The target is an archaeal S-adenosylmethionine decarboxylase proenzyme, or possibly one domain of it. Its binding site consists of exposed strands and a neighboring helix.

Target sequence: MMVPRGHHIIGEVFADPEVLDDLEFIREVLLEATGIAGLNVLDVKFHKFEPVGVSGIILISESHVAIHTWPEDGYAAIDIFTCGDVEKCWEAYRHIISRMNVKHHIEMEIKRGLIEDEK

Starting design, a 91-residue minibinder: GKKFDEDIYIRMSYSSGGKSYLAILTPDKEIAAIAAVYNPDEGEKDYIEYAKENAGDDDDPPKPPLDEGVDEDDYDFDEALKIMRVFAKLQ

Here is the predicted structure of the unmutated complex.
């Protein structure tokens, strides 16, 4: 029997370059999403790149919420890892998608740490 | 602990043009079932359960009938499957 240690949501999102280059808006949206989903925030780090681009990570009790943007391509990579309640992570992810007015998105939930239990 | 591997499926979703799709994949990243998602607030769990109940292992995955009042012309499952298959293969 395989039992996962965690769940990883990986997403590809496509949105307007102006949204994807707006550090303050992205930080607001991700923090808002963790609050709505009831995720316990431990630490936050966001960085604005020159000439364009934002990276951010929110450390939560059971893992993280992260984003990296390429405004020049209208693209961002989002990932959320949890060893806890993955449905809270999906709630956070859906909020981010809605707030950023994402045009197209595709995502997968991957089980991590699948370890065989011989008993 | 369970003695079978029902918990190793992959959950995948795709949205474009305001139309959303949910799929269950095997560990080999083959799509076993696909559903249209109409109500993102409440219906996502129901669509996942439908996909689990109707999963198959052929190349033409089962799709639930669309609910009353939903326009079939608004959804393109063949296009969605192509896009989702490519994304899954690249991961």
């Amino acid at each position: 029997m395989m039992v996962p240690r965690g769940h990883h949501i990986i997403g590809e999102v496509f949105a307007d370059p102006e949204v994807l280059d707006d550090l303050e808006f992205i930080r607001e949206v991700l923090l808002e999403a963790t609050g709505i989903a009831g995720l316990n925030v431990l630490d936050v780090k966001f960085h604005k790149f020159e000439p364009v681009g934002v990276s951010g990570i929110i450390l939560i009790s059971e893992s993280h919420v992260a984003i990296h943007t390429w405004p020049e391509d209208g693209y961002a990579a989002i990932d959320i890892f949890t060893c806890g309640d993955v449905e809270k992570c999906w709630e956070a992810y859906r909020h981010i998608i809605s707030r950023m007015n994402v045009k197209h998105h595709i995502e997968m939930e991957i089980k991590r740490g699948l370890i065989e239990d011989e008993k | 602990g369970k003695k079978f591997d029902e918990d190793i499926y992959i959950r995948m979703s795709y949205s474009s043009g305001g139309k959303s799709y949910l799929a269950i994949l095997t560990p080999d990243k083959e799509i076993a079932a696909i559903a249209a998602v109409y109500n993102p607030d409440e219906g996502e769990k129901d669509y996942i359960e439908y996909a689990k109940e109707n999963a198959g292992d052929d190349d033409d995955p089962p799709k639930p009938p669309l609910d009353e009042g939903v326009d079939e012309d608004d959804y393109d499952f063949d296009e969605a499957l192509k896009i989702m298959r490519v994304f899954a293969k690249l991961q």

The site includes target strand residues K103 to K111, L114, I10 and E12, with W90 and R94 on the helix. All structures and binding outcomes here are computed, not measured. Every substitution is in the binder, and each mutant is compared with the working design, the best so far.

What follows from K to V at position 2, D to A at 5, M to A at 12 and Y to E at 14?

Prediction: Affinity decreases sharply, and no reliable bound arrangement emerges. Loop residues K2 and D5 had no lasting target contacts, but on the binder's first strand M12 covered target I106 and M108, and Y14 covered I106. Removing that nonpolar cover is the likeliest cause.

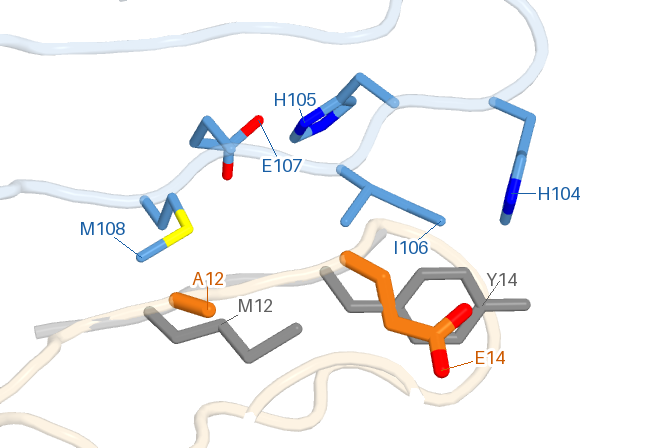
M to A at 12 and Y to E at 14 beside target H104 to M108, with old side chains gray, new ones orange and target residues blue. These views use one predicted model apiece and draw its polar contacts as dashes; a bond that most other predictions lack is treated as absent in the text.

How does a mutant fare with I to E at position 8, G to D at 17 and G to S at 43, all in loops?

Prediction: Affinity is essentially unchanged, and the working design stays. I8 rested against target M2 and L114, whereas E8 only grazes the target. D17 remains peripheral and S43 makes no steady contact. Packing by binder I10 and S16 also fades, with no evident net cost.

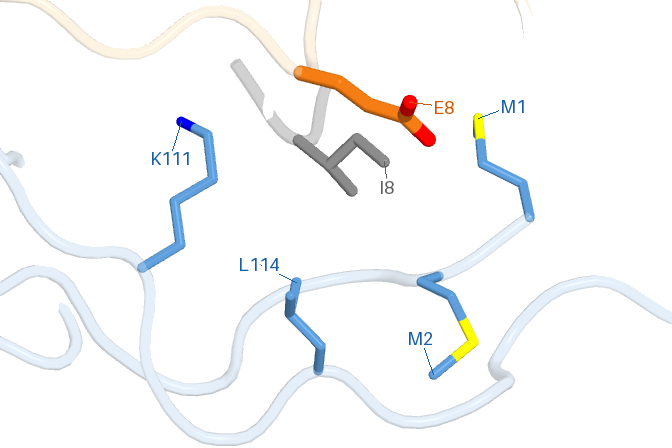
I to E at 8 near target M1, M2, K111 and L114.

What about I to T at position 10 with Y to E at 14?

Prediction: The effect is negative. Binder I10 lay against target M108, which the smaller T10 hardly reaches. E14 still meets target I106, but offers a charged group where an aromatic ring was. Both first-strand substitutions plausibly weaken nonpolar packing.

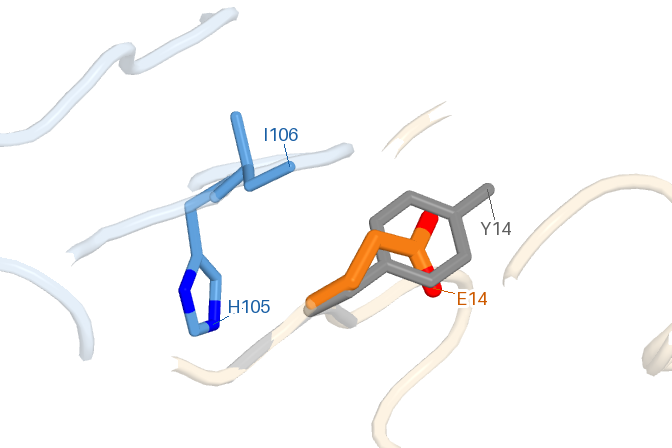
Y to E at 14 beside target H105 and I106.

What happens with I to N at position 8, I to V at 48 and P to L at 62?

Prediction: Affinity increases, and this mutant becomes the working design. N8 keeps the contact with target L114 but drops M2. Positions 48, in the first helix, and 62, in a loop, have no steady target contact before or after. The contacts do not explain the gain.

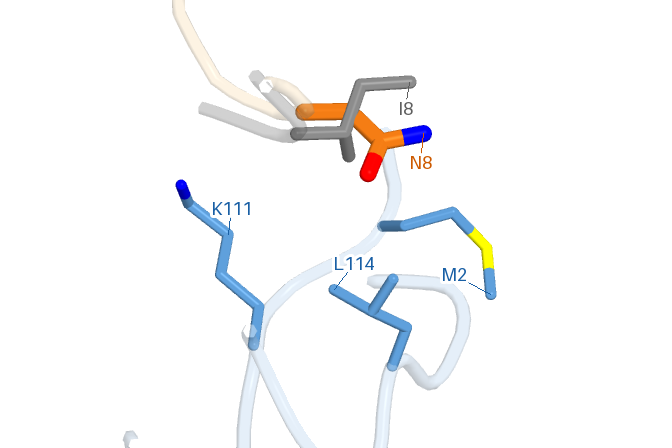
I to N at 8 near target M2, K111 and L114.

How do R to K at position 11 and A to V at 33 affect binding?

Prediction: The effect is positive, and both are carried forward. K11 preserves the positive charge, the packing on target W90 and the backbone hydrogen bond to E109, though it packs less on E109. V33, in the third strand, stays off the interface. No new contact accounts for the improvement.

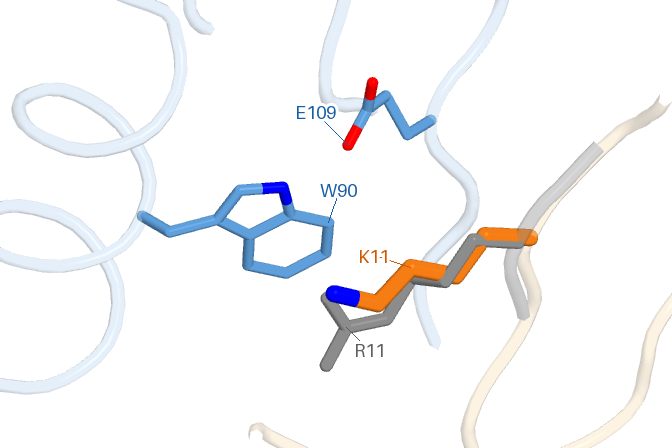
R to K at 11 beside target W90 and E109.

What comes of I to A at position 10, S to N at 16, F to A at 87 and A to S at 88?

Prediction: Affinity decreases. F87, on the second helix, spanned target I10, E12 and I106 to M108, while A87 merely brushes I106. N16 loses serine's hydrogen bond to target H104. A10 still meets M108, and S88 remains marginal. These losses may outweigh a new salt bridge from binder K11 to target E109.

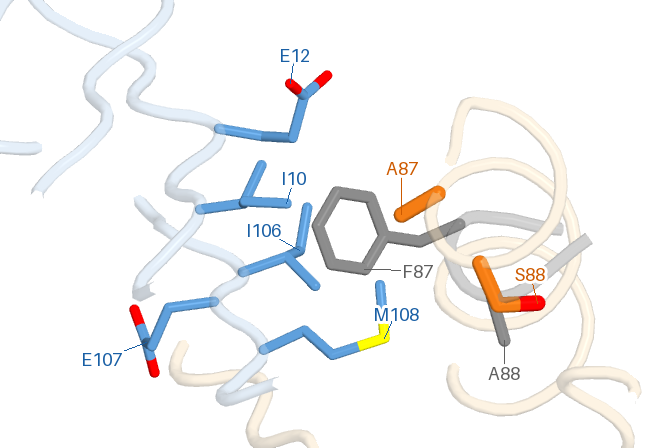
F to A at 87 and A to S at 88 near target I10, E12 and I106 to M108.

What if the substitutions are N to D at position 8, K to L at 11, D to N at 41 and F to L at 87?

Prediction: The effect is strongly negative. Loop residue D41 has been forming a salt bridge with target R94, which neutral asparagine cannot do. L11 keeps its backbone bond but leaves target W90, and L87 covers only E12 and I106. D8 stays peripheral. Several losses probably contribute.

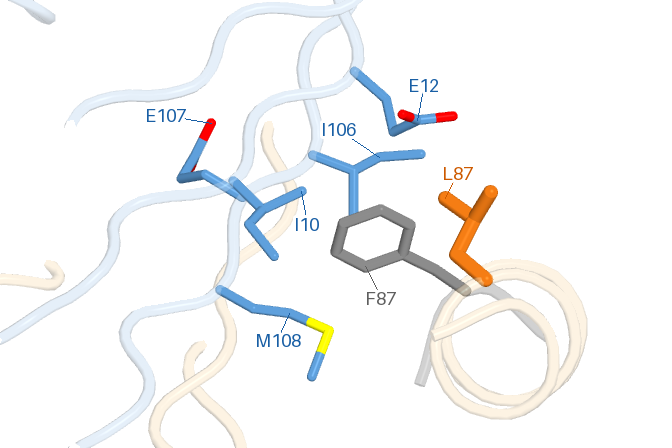
F to L at 87 near target I10, E12 and I106 to M108.

How does the binder respond to D to K at position 7 and Y to G at 9?

Prediction: Affinity falls steeply. Position 7 barely reaches the target in either form, and G9 retains the backbone hydrogen bond to target K111. Binder D41 loses its packing on R94. Glycine may loosen the loop entering the first strand, but the contacts leave so large a drop unexplained.

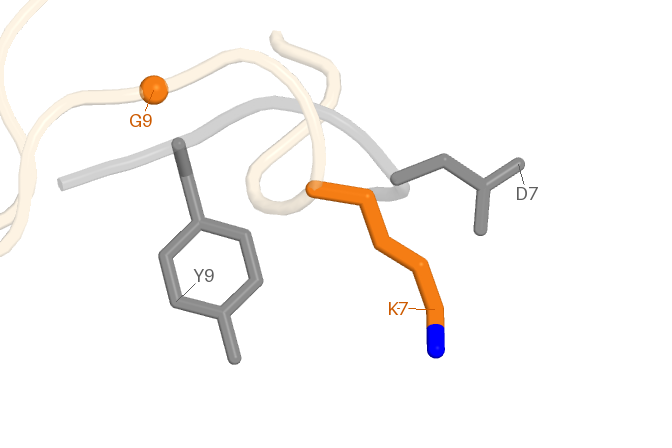
D to K at 7 and Y to G at 9, with the old binder overlaid on the new pose and no target residue near enough to draw.

What results from I to L at position 10, S to Q at 15 and A to E at 88?

Prediction: A large decrease in affinity follows. Q15 adds a hydrogen bond to target H105, but L10 slips off M108, and E88 puts a charge near that nonpolar residue. Bonds from binder Y9 to K111 and from S16 to H104 vanish, suggesting that both ends of the strand pairing are disturbed.

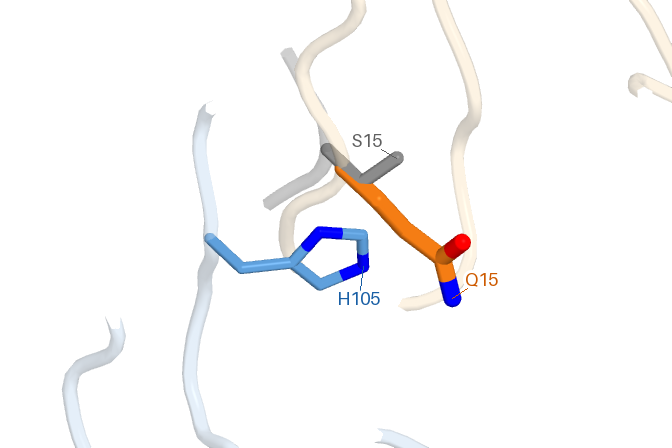
S to Q at 15 beside target H105.

What is the effect of K to R at position 11, Y to K at 38, D to E at 60 and F to V at 87?

Prediction: Affinity increases, and all four enter the working design. R11 keeps lysine's contacts, and loop positions 38 and 60 have no steady ones. V87 packs only on target I106, but binder I83 replaces M84 against I106 and A88 now meets M108. The smaller side chain may let the second helix settle differently, though no mutant isolates it.

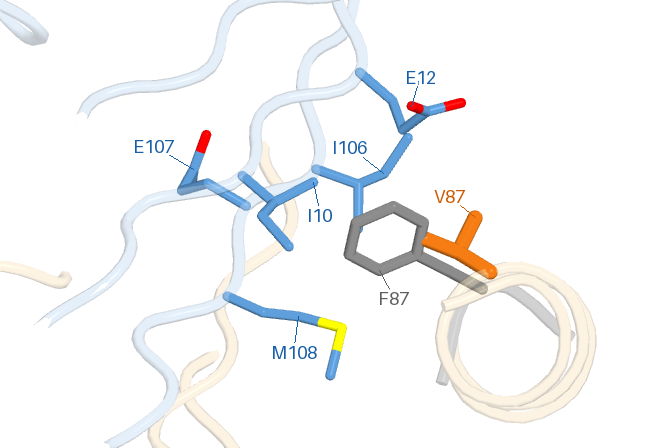
F to V at 87 near target I10, E12 and I106 to M108.

What do D to Q at position 41 and A to V at 88 do?

Prediction: Their effect is negative. Q41 packs on target W90 and R94 and hydrogen-bonds to R94, but forfeits the salt bridge. V88 touches M108 as alanine did. The lost charge pair or extra bulk at 88 could be responsible.

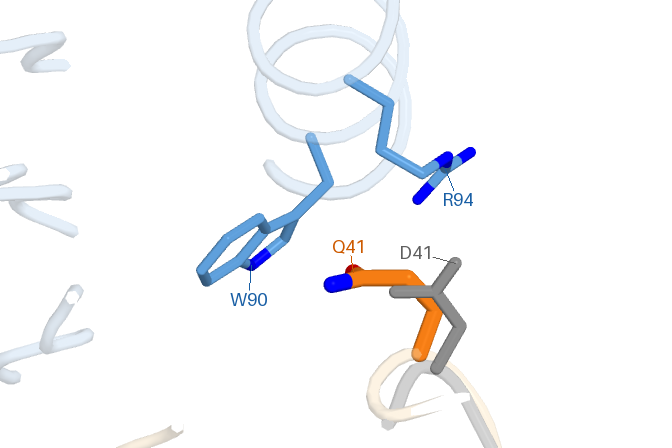
D to Q at 41 beside target W90 and R94.

And I to L at position 10 with Y to Q at 14?

Prediction: Affinity goes down. L10 reaches target I110 as well as M108, and Q14 adds a hydrogen bond to H104 while still touching I106. Binder Q91, however, leaves M108. A polar contact may be a poor exchange for tyrosine's broad ring.

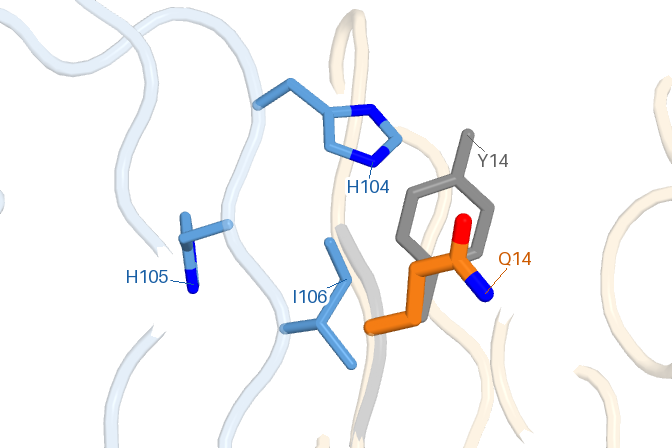
Y to Q at 14 near target H104, H105 and I106.

What happens with I to M at position 10 and A to M at 88?

Prediction: The effect is large and negative. M10 loses target M108 and only skims E109, while binder M88 keeps alanine's contact with M108. Flexible methionine may fill isoleucine's place poorly, or crowd the helix at 88.

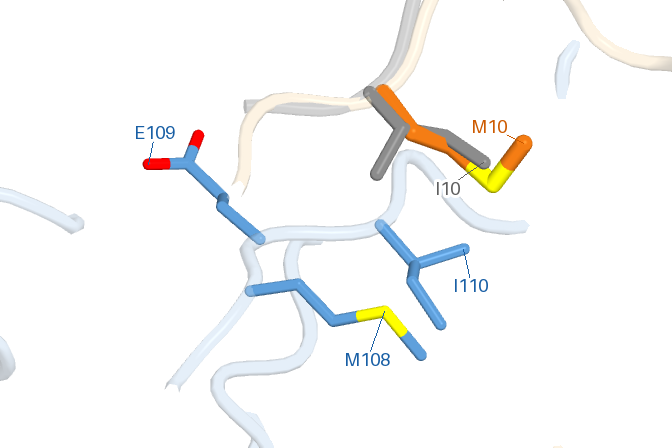
I to M at 10 near target M108, E109 and I110.

How does Y to R at position 9 combine with I to W at 10?

Prediction: Affinity decreases greatly. R9 loses the backbone bond to target K111 and brings a like charge near it. W10 packs on M108 and I110, but binder A88 comes away from M108, perhaps displaced by the large ring.

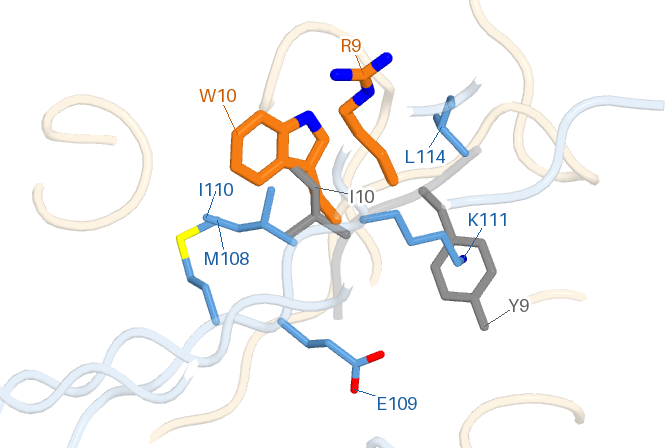
Y to R at 9 and I to W at 10 near target M108 to K111 and L114.

What follows from Y to F at position 9, S to N at 13 and A to Q at 88?

Prediction: A strongly negative effect results. N13 keeps serine's hydrogen bonds to target E107 and adds packing. However, F9 loses the bond to K111, Q88 leaves M108, and binder R11 leaves W90. The fit seems to loosen in several places.

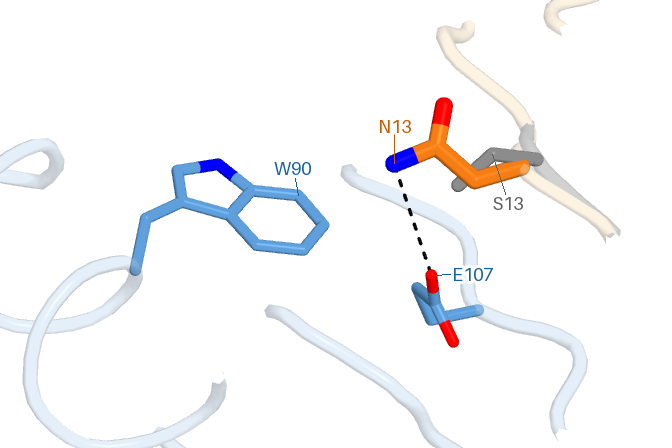
S to N at 13 near target W90 and E107.

What about Y to F at position 9, R to E at 11, M to S at 12 and D to M at 41?

Prediction: Affinity drops markedly. F9 keeps its backbone bond this time. E11 leaves target W90 and faces the like charge of E109. S12 bonds to the E107 backbone but offers M108 little nonpolar surface. M41 touches more of the target, including W90 and Y93, yet cannot form the R94 salt bridge. Poorer charge matching probably contributes.

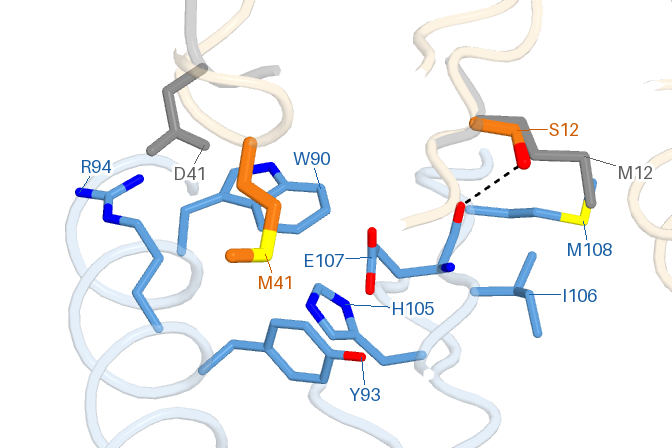
D to M at 41 and M to S at 12 near target W90, Y93, R94 and H105 to M108.

How does a mutant do with Y to H at position 9, I to V at 10, M to L at 12 and L to F at 25?

Prediction: The effect is strongly negative. H9 adds a hydrogen bond to target K111, V10 and L12 retain M108, and L12 gains I106. Second-strand F25 loses leucine's faint contact with M108, while binder S16 loses its H104 bond and A88 leaves M108. These modest shifts do not fully explain the drop.

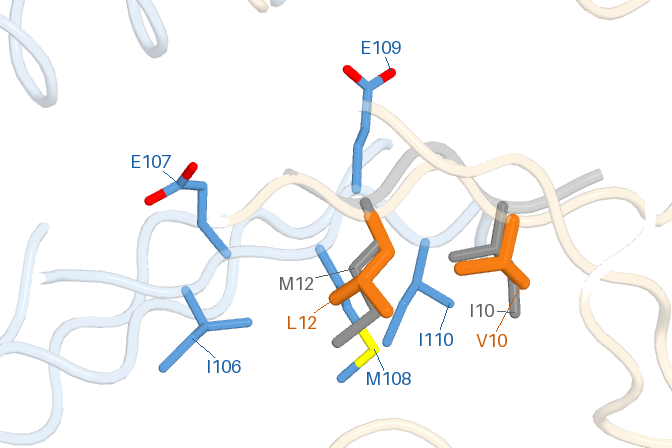
M to L at 12 and I to V at 10 along target I106 to I110.

What comes of I to Q at position 10 and R to K at 11?

Prediction: Affinity decreases. K11 keeps target W90 and gains a salt bridge to E109, while Q10 sets a polar amide against M108. Since lysine served in an earlier working design, glutamine is the likelier liability.

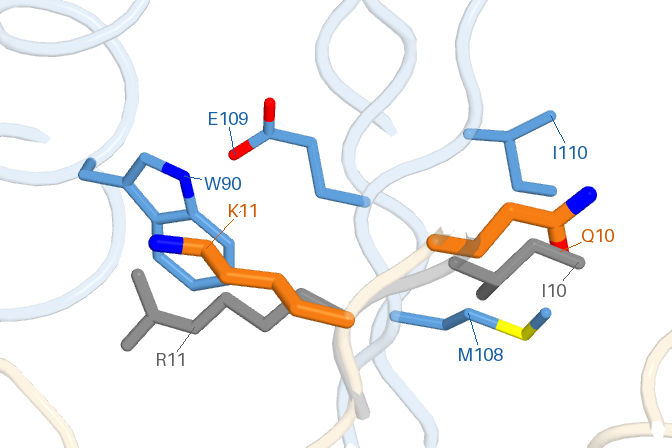
R to K at 11 and I to Q at 10 near target W90 and M108 to I110.

What happens with R to M at position 11, M to N at 12 and D to E at 41?

Prediction: Affinity decreases substantially. E41 preserves the salt bridge to target R94, and M11 still packs on W90, though without a charge. N12 bonds to the E107 backbone but puts a polar group against M108. Binder Y9 and S16 lose their hydrogen bonds, suggesting a disturbed strand pairing.

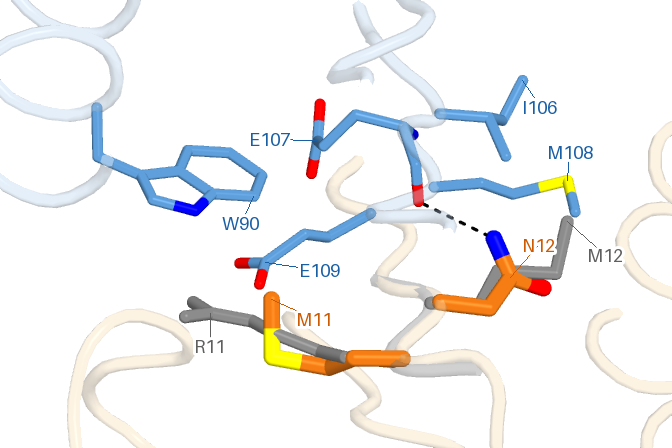
R to M at 11 and M to N at 12 near target W90 and I106 to E109.

The best design overall is the working design that acquired V87, with predicted affinity far above the start and a confidently modelled interface. It carries N8, V33, K38, V48, E60, L62 and V87, with position 11 back to arginine.

Final sequence: GKKFDEDNYIRMSYSSGGKSYLAILTPDKEIAVIAAVKNPDEGEKDYVEYAKENAGDDDEPLKPPLDEGVDEDDYDFDEALKIMRVVAKLQ

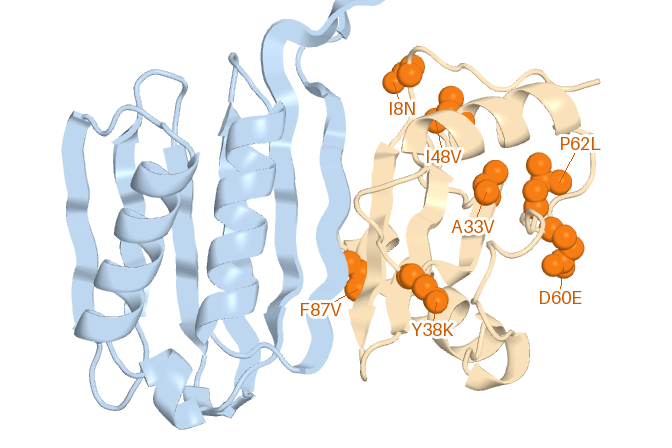
The final complex, with the target pale blue, the binder pale orange and side chains differing from the start as orange spheres.

The predictions favor a binder strand paired along the target's strand, with backbone bonds from binder positions 9, 11, 13 and 15 to target K111, E109, E107 and H105. They favor nonpolar cover for target M108 and I106 from binder I10, M12 and Y14, backed by I83, V87 and small A88, with Q91 also against M108. Around this core they favor tyrosine at 9, arginine or lysine at 11 beside target W90 and E109, serines at 13 and 16 bonding to E107 and H104, and aspartate at 41 opposite R94.

They disfavor polar replacements at 10, 12 and 14, extra bulk at 88, a negative charge at 11 and a neutral residue at 41. Even conservative changes at 9, 10 and 12 appear only in mutants predicted to bind less well, and added contacts often accompany lower predicted affinity. Because substitutions always come in groups, these preferences remain inferences.